# Reworking a nanobody against a DUF86 domain-containing protein

The target is a DUF86 domain-containing protein from Micrococcales, and the binder is a nanobody (VHH) of 119 residues. Both chains are numbered sequentially from the first residue shown.

Target: MSEDRSSPSEVVEALRRALAQCQHITGVGQSRFMSEDLDGQVLRLAGERLIITVQAALDDLSMPFLDANADLPFHLVRGMRNRLAHGYDDIDPAIVWATLAGRLPDFIVEVTRRLEVQS

Starting binder: QVQLVESGGGLVQAGGSLRLSCGASGTISEVLMWGWYRQASGKQRELVASIVDGDVTNYADSVKGRFTISRDNAKNTVYLQMNSLKPEDTAVYYCKAYIIGDDDLPLYWGQGTQVTVSS

Predicted starting complex, target first:
């Protein structure tokens, strides 16, 4: 039995879960997220994993949908995932924060809205 | 091919000011993050300041209130205004950028510019 790609509704559910987690992580504030203690280290690991999880959900989107919505920053999320995959020790926490606090929430909201309208 | 080029370094007396600039050569896409780092002789390279989307900044404690990072998106340029300079600010200053690519998020470093603060 082969595995199929997630349906659009399954992608929406995964993205909504990721949005809630993103908001929880960033809700601690930049200073807490950036702290050098174990609390900060754990938050950054969670944020990094979350970016990977978002890209995994986006990988199930159809090419027609991606082509029709190329105005959205799919390249940013894929670029972040690929940098995280190549060297987990080399990631700058500032770009994890920039992604989670600013770019990713707005992106998820808009992708979700378009999936629900276009499906 | 992208190159980052720093300028504005030099010799200055303690209490003085310098403004560093770093521009990207070539055709580049959106910059996710600019950063300034420095390395004093015999020491490890350290973050001085960074700026991400929405003009969200981060500063090393040793420079807060004295240094200001800013950017000009139209010129693909980042600046570091350095006021109230101290001899301990003497270092080679490097600019750094994460640039959003098609499938990646490449990191670029400049060649560095020397800042020497005399007492």
């Amino acid at each position: 039995m082969s595995e199929d790609r997630s349906s659009p509704s399954e992608v929406v559910e995964a993205l909504r879960r990721a949005l809630a987690q993103c908001q929880h992580i960033t809700g601690v504030g930049q200073s807490r997220f950036m702290s050098e203690d174990l609390d900060g280290q754990v938050l950054r690991l969670a944020g990094e994993r979350l970016i990977i999880t978002v890209q995994a959900a986006l990988d199930d989107l159809s090419m027609p949908f991606l082509d029709a919505n190329a105005d959205l920053p799919f390249h940013l999320v894929r670029g972040m995932r690929n940098r995280l995959a190549h060297g987990y020790d080399d990631i700058d926490p500032a770009i994890v924060w920039a992604t989670l606090a600013g770019r990713l929430p707005d992106f998820i909201v808009e992708v979700t809205r378009r999936l629900e309208v276009q499906s | 091919q992208v190159q980052l080029v720093e300028s504005g370094g030099g010799l200055v007396q303690a209490g003085g000011s310098l403004r560093l600039s770093c521009g990207a050569s070539g055709t580049i896409s959106e910059v996710l993050m600019w950063g300034w780092y420095r390395q004093a002789s015999g020491k490890q390279r350290e973050l001085v300041a960074s700026i991400v989307d929405g003009d969200v900044t981060n500063y090393a404690d040793s420079v807060k209130g004295r240094f200001t990072i800013s950017r000009d998106n139209a010129k693909n340029t980042v600046y570091l205004q350095m006021n109230s300079l101290k001899p301990e600010d003497t270092a080679v200053y490097y600019c750094k950028a994460y640039i959003i690519g098609d499938d990646d998020l490449p990191l670029y470093w400049g060649q560095g510019t020397q800042v020497t603060v005399s007492s």

The modelled site is a mostly helical surface on the target, with a short acidic loop (D90, I91, D92) beside it. In CDR1 of the binder, E30 forms a salt bridge with the target's R103, while L32 and M33 pack around I95. In CDR2, V52 rests on A98 and D53 forms a second salt bridge with R103. CDR3 does the most: K96 pairs with D92, Y98 packs on R83, D92 and I95, I100 sits on L76, D103 pairs with R78, and L105 and L107 pack near M80 and R83. Framework residue Y37 also hydrogen-bonds to D92.

The structures are predicted, and each verdict on binding is likewise a calculation, drawn from how a structure prediction model rated the interface; nothing here was measured. Each step is compared with the reference, meaning the best design so far.

## 1. I100Q

I100, in CDR3, packs its greasy side chain on the target's L76. The mutation replaces it with a polar amide of similar length.

I100Q is computed to be favorable, and it becomes part of the reference. Q100 now hydrogen-bonds to the backbone of H75 and packs on that residue. Nearby, Y98 picks up I91 and a hydrogen bond to D92. A likely reason is that the amide can satisfy a polar backbone group that isoleucine cannot.

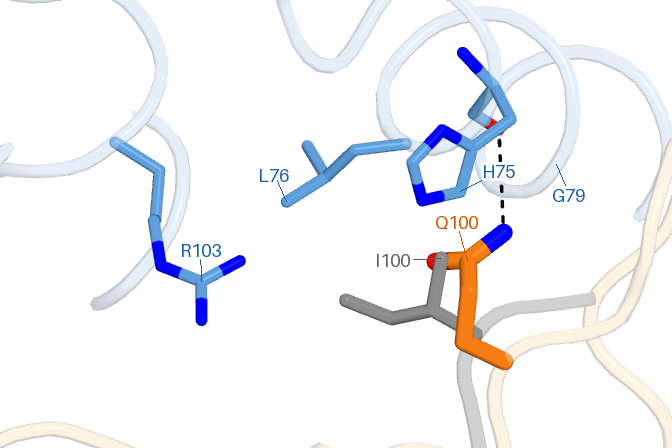
Close-up of I100Q, with the old side chain in gray, the new one in orange and the target's H75, L76, G79 and R103 in blue. In every panel, a dashed line is a polar contact in that particular model; a bond that most other predictions lack is treated as absent in the text.

## 2. Q100N

The same position is changed again. Q100 holds the backbone of the target's H75 through its side chain, and N100 would keep the amide on a shorter arm.

Computed binding goes down sharply, so Q100 stays. N100 packs on L76 and makes no hydrogen bond to H75, while L32 shifts its packing from I95 to L76. The shorter side chain probably cannot reach what glutamine reaches.

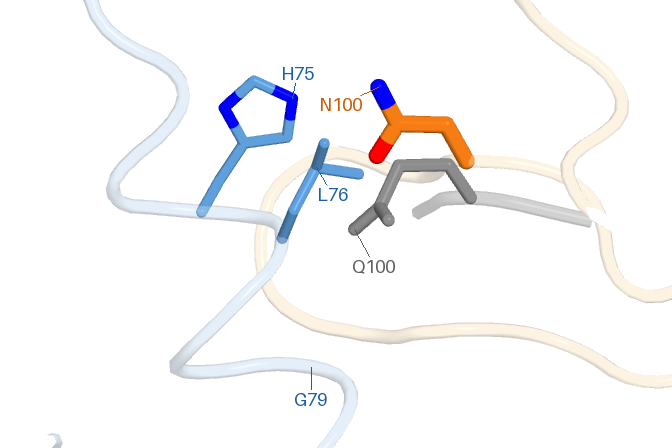
Close-up of Q100N with the target's H75, L76 and G79.

## 3. L105Y

L105, late in CDR3, packs on the target's G79 and M80, and its own backbone hydrogen-bonds to R83. Tyrosine brings a larger, aromatic side chain with a hydroxyl.

This variant is expected to be a much weaker binder, and the reference is unchanged. The model does not settle on a trustworthy placement for Y105, so there are no new contacts to explain the drop.

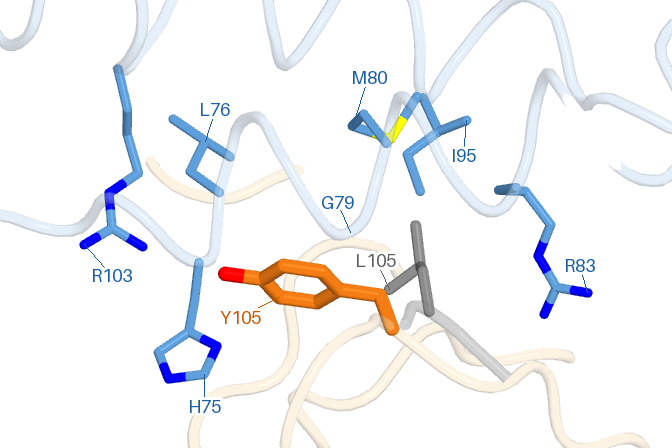
Close-up of L105Y with the target's H75, L76, G79, M80, R83, I95 and R103.

## 4. L105A

Here the same leucine, with its packing on G79 and M80, is cut back to a single methyl group.

L105A is computed to be highly unfavorable and is not kept. Again the predicted placement is too uncertain to read contacts from. Alanine offers far less hydrophobic surface than leucine, which may be part of the cause.

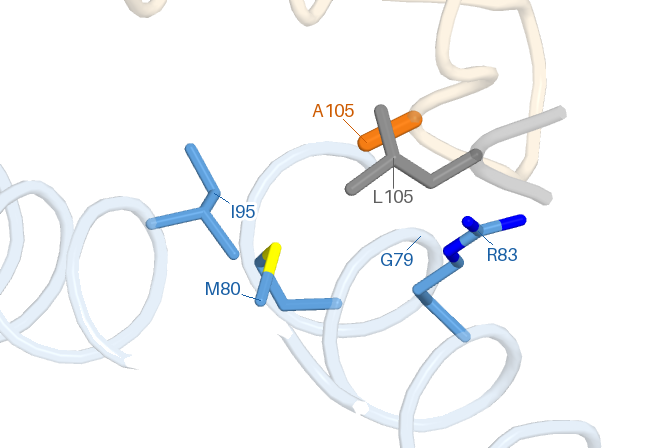
Close-up of L105A with the target's G79, M80, R83 and I95.

## 5. Y98W + D104E

Two CDR3 residues change together. Y98 packs on the target's R83, I91, D92 and I95, and hydrogen-bonds to both the backbone and the side chain of D92. D104 only grazes G79. Tryptophan is a larger aromatic, and glutamate keeps the negative charge on a longer arm.

The pair is expected to hurt binding badly, and neither mutation is carried forward. No reliable pose emerges for either new residue, so the contacts give no reason, and the step cannot say which change matters.

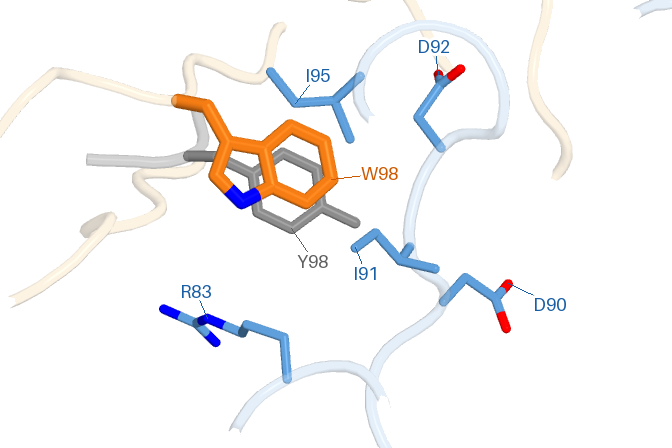
Close-up of Y98W with the target's R83, D90, I91, D92 and I95.

## 6. D53F + V56N

Both mutations fall in CDR2. D53 forms a salt bridge with the target's R103, and V56 lies at the edge of Q30 with little contact. The first swaps a charge for an aromatic ring; the second swaps a small hydrophobic side chain for an amide.

Computed binding goes up, and both mutations join the reference. F53 packs on A98, T99 and R103, while N56 hydrogen-bonds to Q30. V52 also gains I95, N58 gains a hydrogen bond to Q30, and Y98 loses its packing on R83. The wider hydrophobic contact may outweigh the lost salt bridge, especially as E30 still pairs with R103, but the two mutations are not separated here.

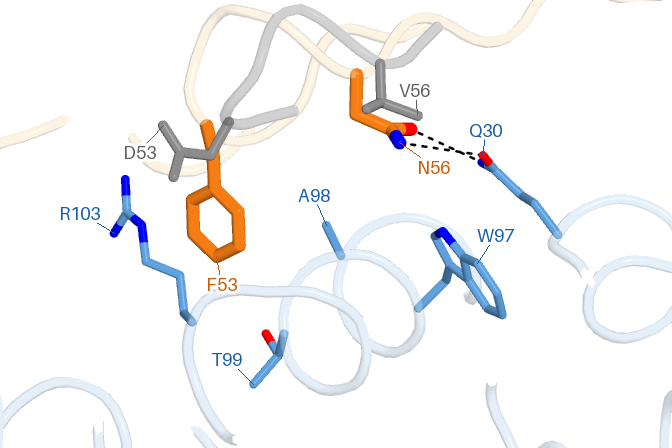
Close-up of D53F and V56N with the target's Q30, W97, A98, T99 and R103.

## 7. Y98W

Y98W now comes alone, on the updated reference. Y98 packs on the target's I91, D92 and I95 and keeps both hydrogen bonds to D92.

The predicted effect is close to nil, so the reference keeps tyrosine. W98 holds the packing and adds R83, but it loses both hydrogen bonds. Y37 also lets go of D92, L32 of I95 and V52 of A94. The larger aromatic surface may roughly offset the lost polar contacts.

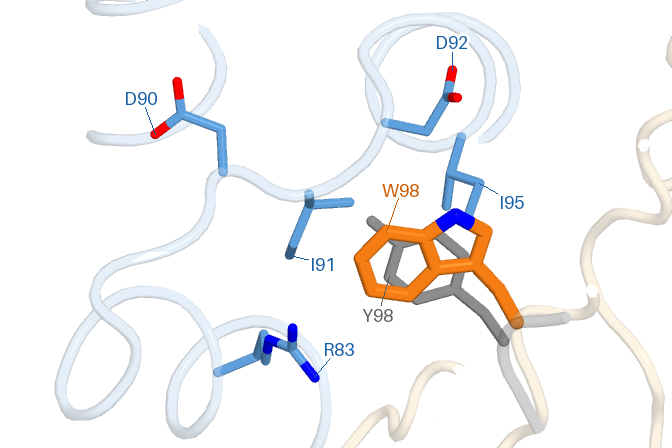
Close-up of Y98W on the updated reference, with the target's R83, D90, I91, D92 and I95.

## 8. V52L + D104E

V52, in CDR2, packs on the target's A94, I95 and A98. D104, in CDR3, makes only slight contact with G79. Leucine is one carbon larger than valine, and glutamate one carbon longer than aspartate.

Together they are computed to be strongly unfavorable, and both are dropped. Neither new side chain is placed with confidence. A crowded fit for L52 against the helix is possible, but the model does not show it.

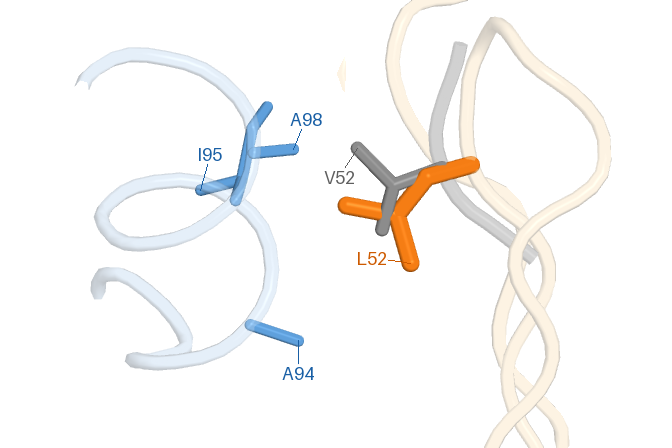
Close-up of V52L with the target's A94, I95 and A98.

## 9. D104E

This step takes D104E alone. The aspartate it replaces has only a glancing contact with the target's G79.

Binding is predicted to stay about level, and D104 remains in the reference. E104 touches G79 just as lightly. Y98 regains R83, while L32 loses I95 and N58 loses its hydrogen bond to Q30. With the charge kept and so little contact at stake, a small effect is plausible.

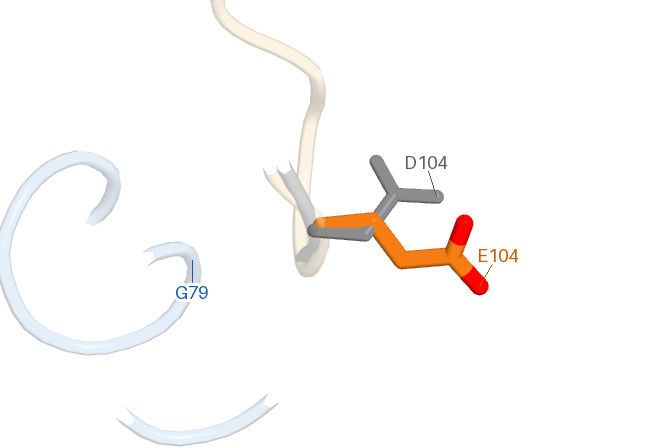
Close-up of D104E with the target's G79.

## 10. Q100I

Position 100 returns to its original isoleucine, now alongside F53 and N56. Q100 hydrogen-bonds to the backbone of the target's H75 and packs on it.

Q100I is expected to be a weaker binder, and glutamine stays. I100 goes back to packing on L76. Elsewhere, E30 loses its salt bridge with R103, Y98 its hydrogen bond to the D92 side chain, and L105 its contact with G79. Losing the polar contact at H75 is the simplest explanation.

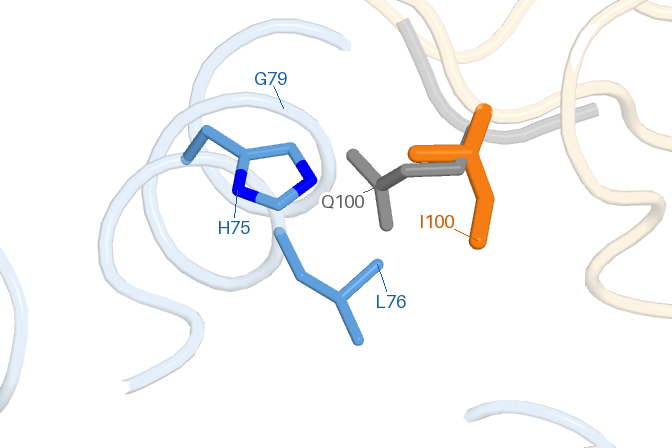
Close-up of Q100I with the target's H75, L76 and G79.

## 11. F53Y + D102H

F53 packs on the target's A98, T99 and R103. D102, in CDR3, lies lightly against H75 and R78. Tyrosine adds a hydroxyl to the ring, and histidine removes a negative charge.

The double mutant is computed to be unfavorable, so neither change is kept. Y53 retains all the packing and gains a hydrogen bond to T99, yet N58 loses its bond to Q30. H102 no longer touches R78, and removing an acid near that arginine may cost something. The share of each mutation is unknown.

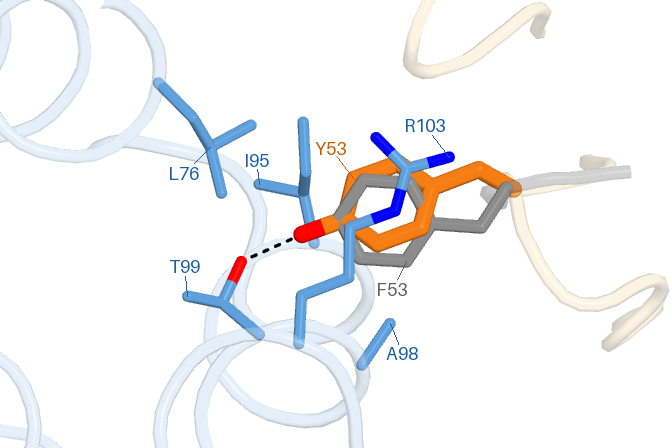
Close-up of F53Y with the target's L76, I95, A98, T99 and R103.

## 12. Y98W + D104E

This pair is tried again, now with F53 and N56 in place. Y98 packs on the target's I91, D92 and I95 with two hydrogen bonds to D92; D104 just brushes G79.

Computed binding goes down, and the reference stands. W98 packs on R83, I91 and I95 but no longer touches D92, and Y37 loses D92 as well. E104 still only brushes G79. Weaker contact with D92 may contribute, though each mutation alone came out near neutral, and the contacts do not fully explain why the pair is worse.

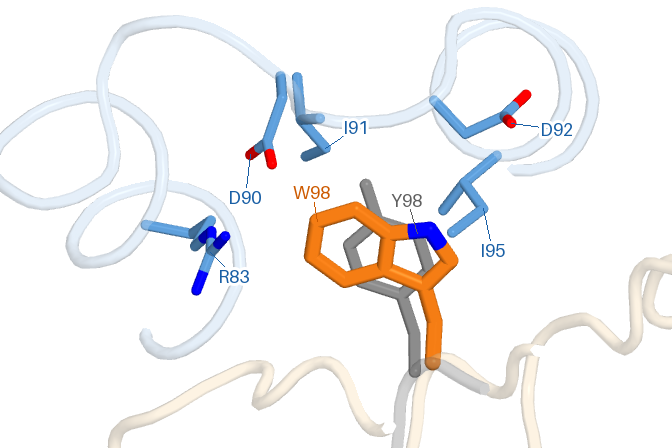
Close-up of Y98W, modelled together with D104E, and the target's R83, D90, I91, D92 and I95.

## 13. P106N

P106, near the end of CDR3, has a marginal contact with the target's R83. Asparagine is polar and far less rigid.

P106N is expected to hurt binding, and proline is retained. N106 touches R83 no more than before. The losses lie elsewhere: E30 with R103, N58 with Q30, and Y98 with the D92 side chain. A more flexible loop could be responsible.

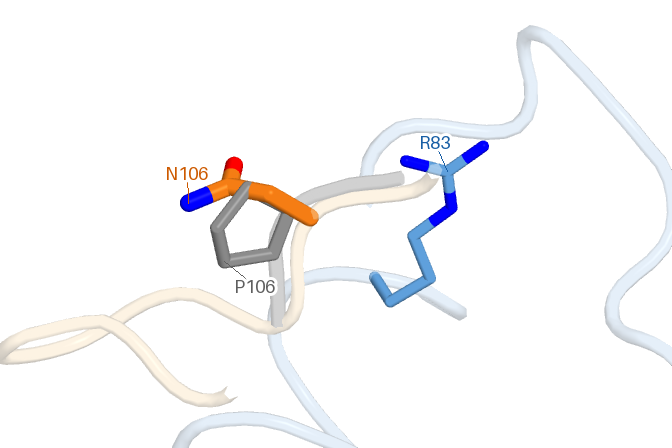
Close-up of P106N with the target's R83.

## 14. L107P

L107 follows directly, and in the reference it too has only a light contact with the target's R83. The mutation puts a second proline beside P106.

Binding is predicted to fall steeply, and L107 stays. P107 meets R83 as lightly as leucine did, but D103 loses its salt bridge with R78, N56 its hydrogen bond to Q30, and L105 its packing on G79. Proline's rigidity may force the loop out of shape.

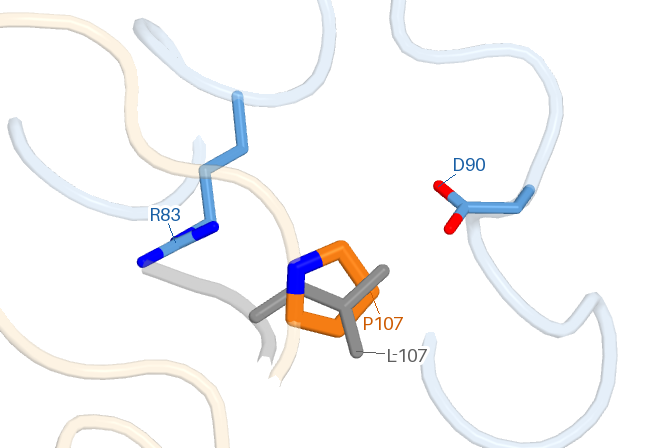
Close-up of L107P with the target's R83 and D90.

## 15. F53V

F53 spreads over the target's A98, T99 and R103. Valine is also hydrophobic, but much smaller and not aromatic.

This is computed to be an unfavorable change, and phenylalanine holds its place. V53 only skims A98 and R103, V52 loses I95, and N58 loses Q30. The smaller side chain probably covers too little of the helix.

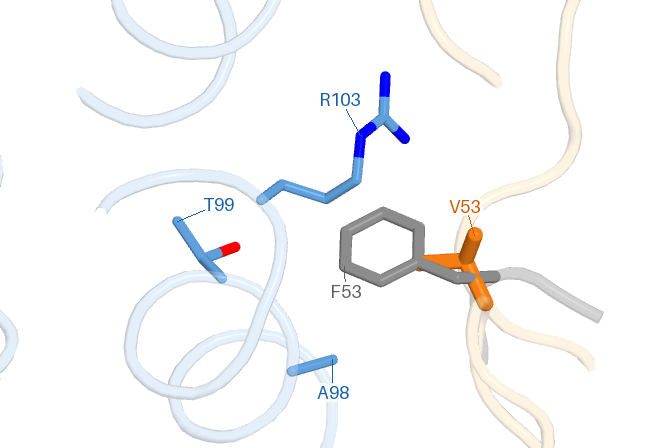
Close-up of F53V with the target's A98, T99 and R103.

## 16. Y98K

Y98 packs on the target's I91, D92 and I95 and hydrogen-bonds to D92. Lysine trades the ring for a flexible, positively charged chain beside an acidic loop.

Y98K is expected to be a far weaker binder, and it is set aside. K98 hydrogen-bonds to the backbone of D90 and packs on I95, but it makes no contact with D92. D104 gains a salt bridge with R83, while Y37 loses D92, and L32 and V52 lose I95. Charge apparently does not replace the aromatic surface.

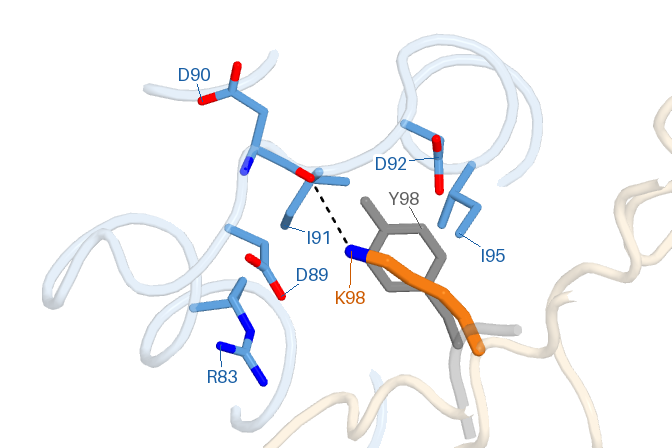
Close-up of Y98K with the target's R83, D89, D90, I91, D92 and I95.

## 17. F53M + Y98D

Two of the larger contacts change at once: F53 on the target's A98, T99 and R103, and Y98 on I91, D92 and I95. Methionine is hydrophobic but not aromatic, and aspartate is small and negatively charged.

The combination is computed to be severely unfavorable, and neither mutation is adopted. The model commits to no clear pose for either residue. An acid facing D90 and D92 would be expected to repel them, but M53's part cannot be judged.

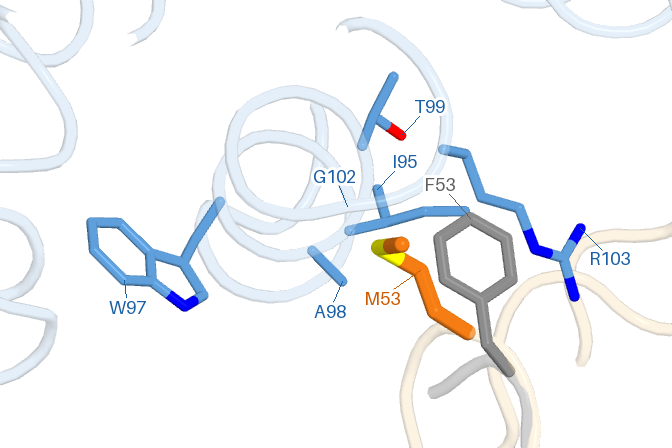
Close-up of F53M, laid onto the earlier design's pose, with the target's I95, W97, A98, T99, G102 and R103.

## 18. L105Y

Tyrosine is tried once more at position 105, now with F53 and N56 present. L105 packs on the target's G79 and M80, and its backbone bonds to R83.

Computed binding goes down, and leucine is kept. Y105 packs on L76 and G79 but gives up M80 and the backbone hydrogen bond to R83. E30 also loses R103, and N56 loses Q30. The bulkier ring probably fits this spot less well than leucine.

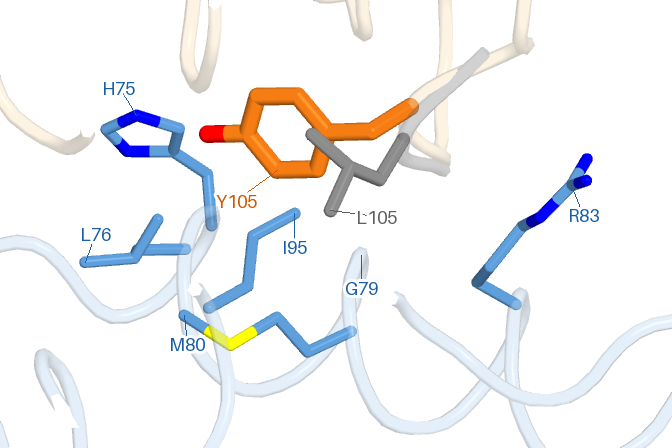
Close-up of L105Y on the later reference, with the target's H75, L76, G79, M80, R83 and I95.

## The resulting design

The best design carries three mutations from the start: D53F, V56N and I100Q. It is predicted to be a far stronger binder than the starting nanobody.

Final binder: QVQLVESGGGLVQAGGSLRLSCGASGTISEVLMWGWYRQASGKQRELVASIVFGDNTNYADSVKGRFTISRDNAKNTVYLQMNSLKPEDTAVYYCKAYIQGDDDLPLYWGQGTQVTVSS

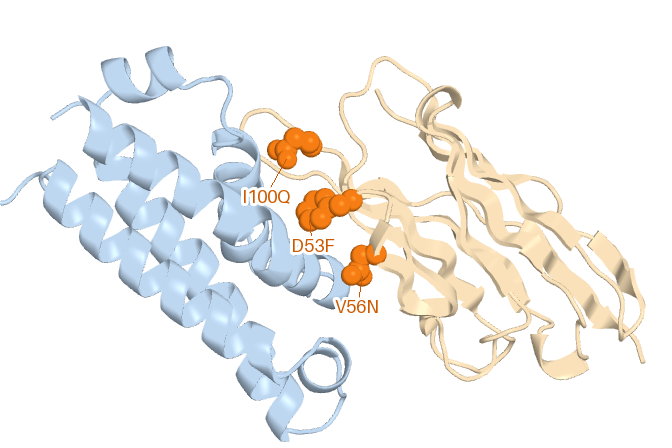
The whole final complex, with the target in pale blue, the binder in pale orange and the side chains that differ from the start as orange spheres.

## What this target wants from a binder

The predictions favor a polar side chain of the right length at position 100. Glutamine, which reaches the backbone of the target's H75, beats isoleucine in both comparisons, and asparagine falls well short.

Position 98 favors a large aromatic against I91, D92 and I95. Tyrosine and tryptophan alone come out about even, while lysine does much worse. Aspartate was tried only alongside F53M, so its own cost is unproven.

Position 53 favors a broad aromatic over A98, T99 and R103. Valine is too small. Phenylalanine arrived with V56N, so the gain belongs to the pair, and tyrosine and methionine were tested only in company.

Position 105 favors leucine, with tyrosine and alanine both predicted to be worse. The end of CDR3 also seems sensitive despite its light contacts: keep P106, and avoid proline at 107.

Some positions remain open. D104E is neutral alone but appears in pairs that do poorly, so it is best not combined casually. V52L was seen only in such a pair, and D102H only beside F53Y. The charged pairs E30 with R103, K96 with D92, and D103 with R78 persist in the final model. They were never mutated directly, so keeping them is a sensible default rather than a tested rule.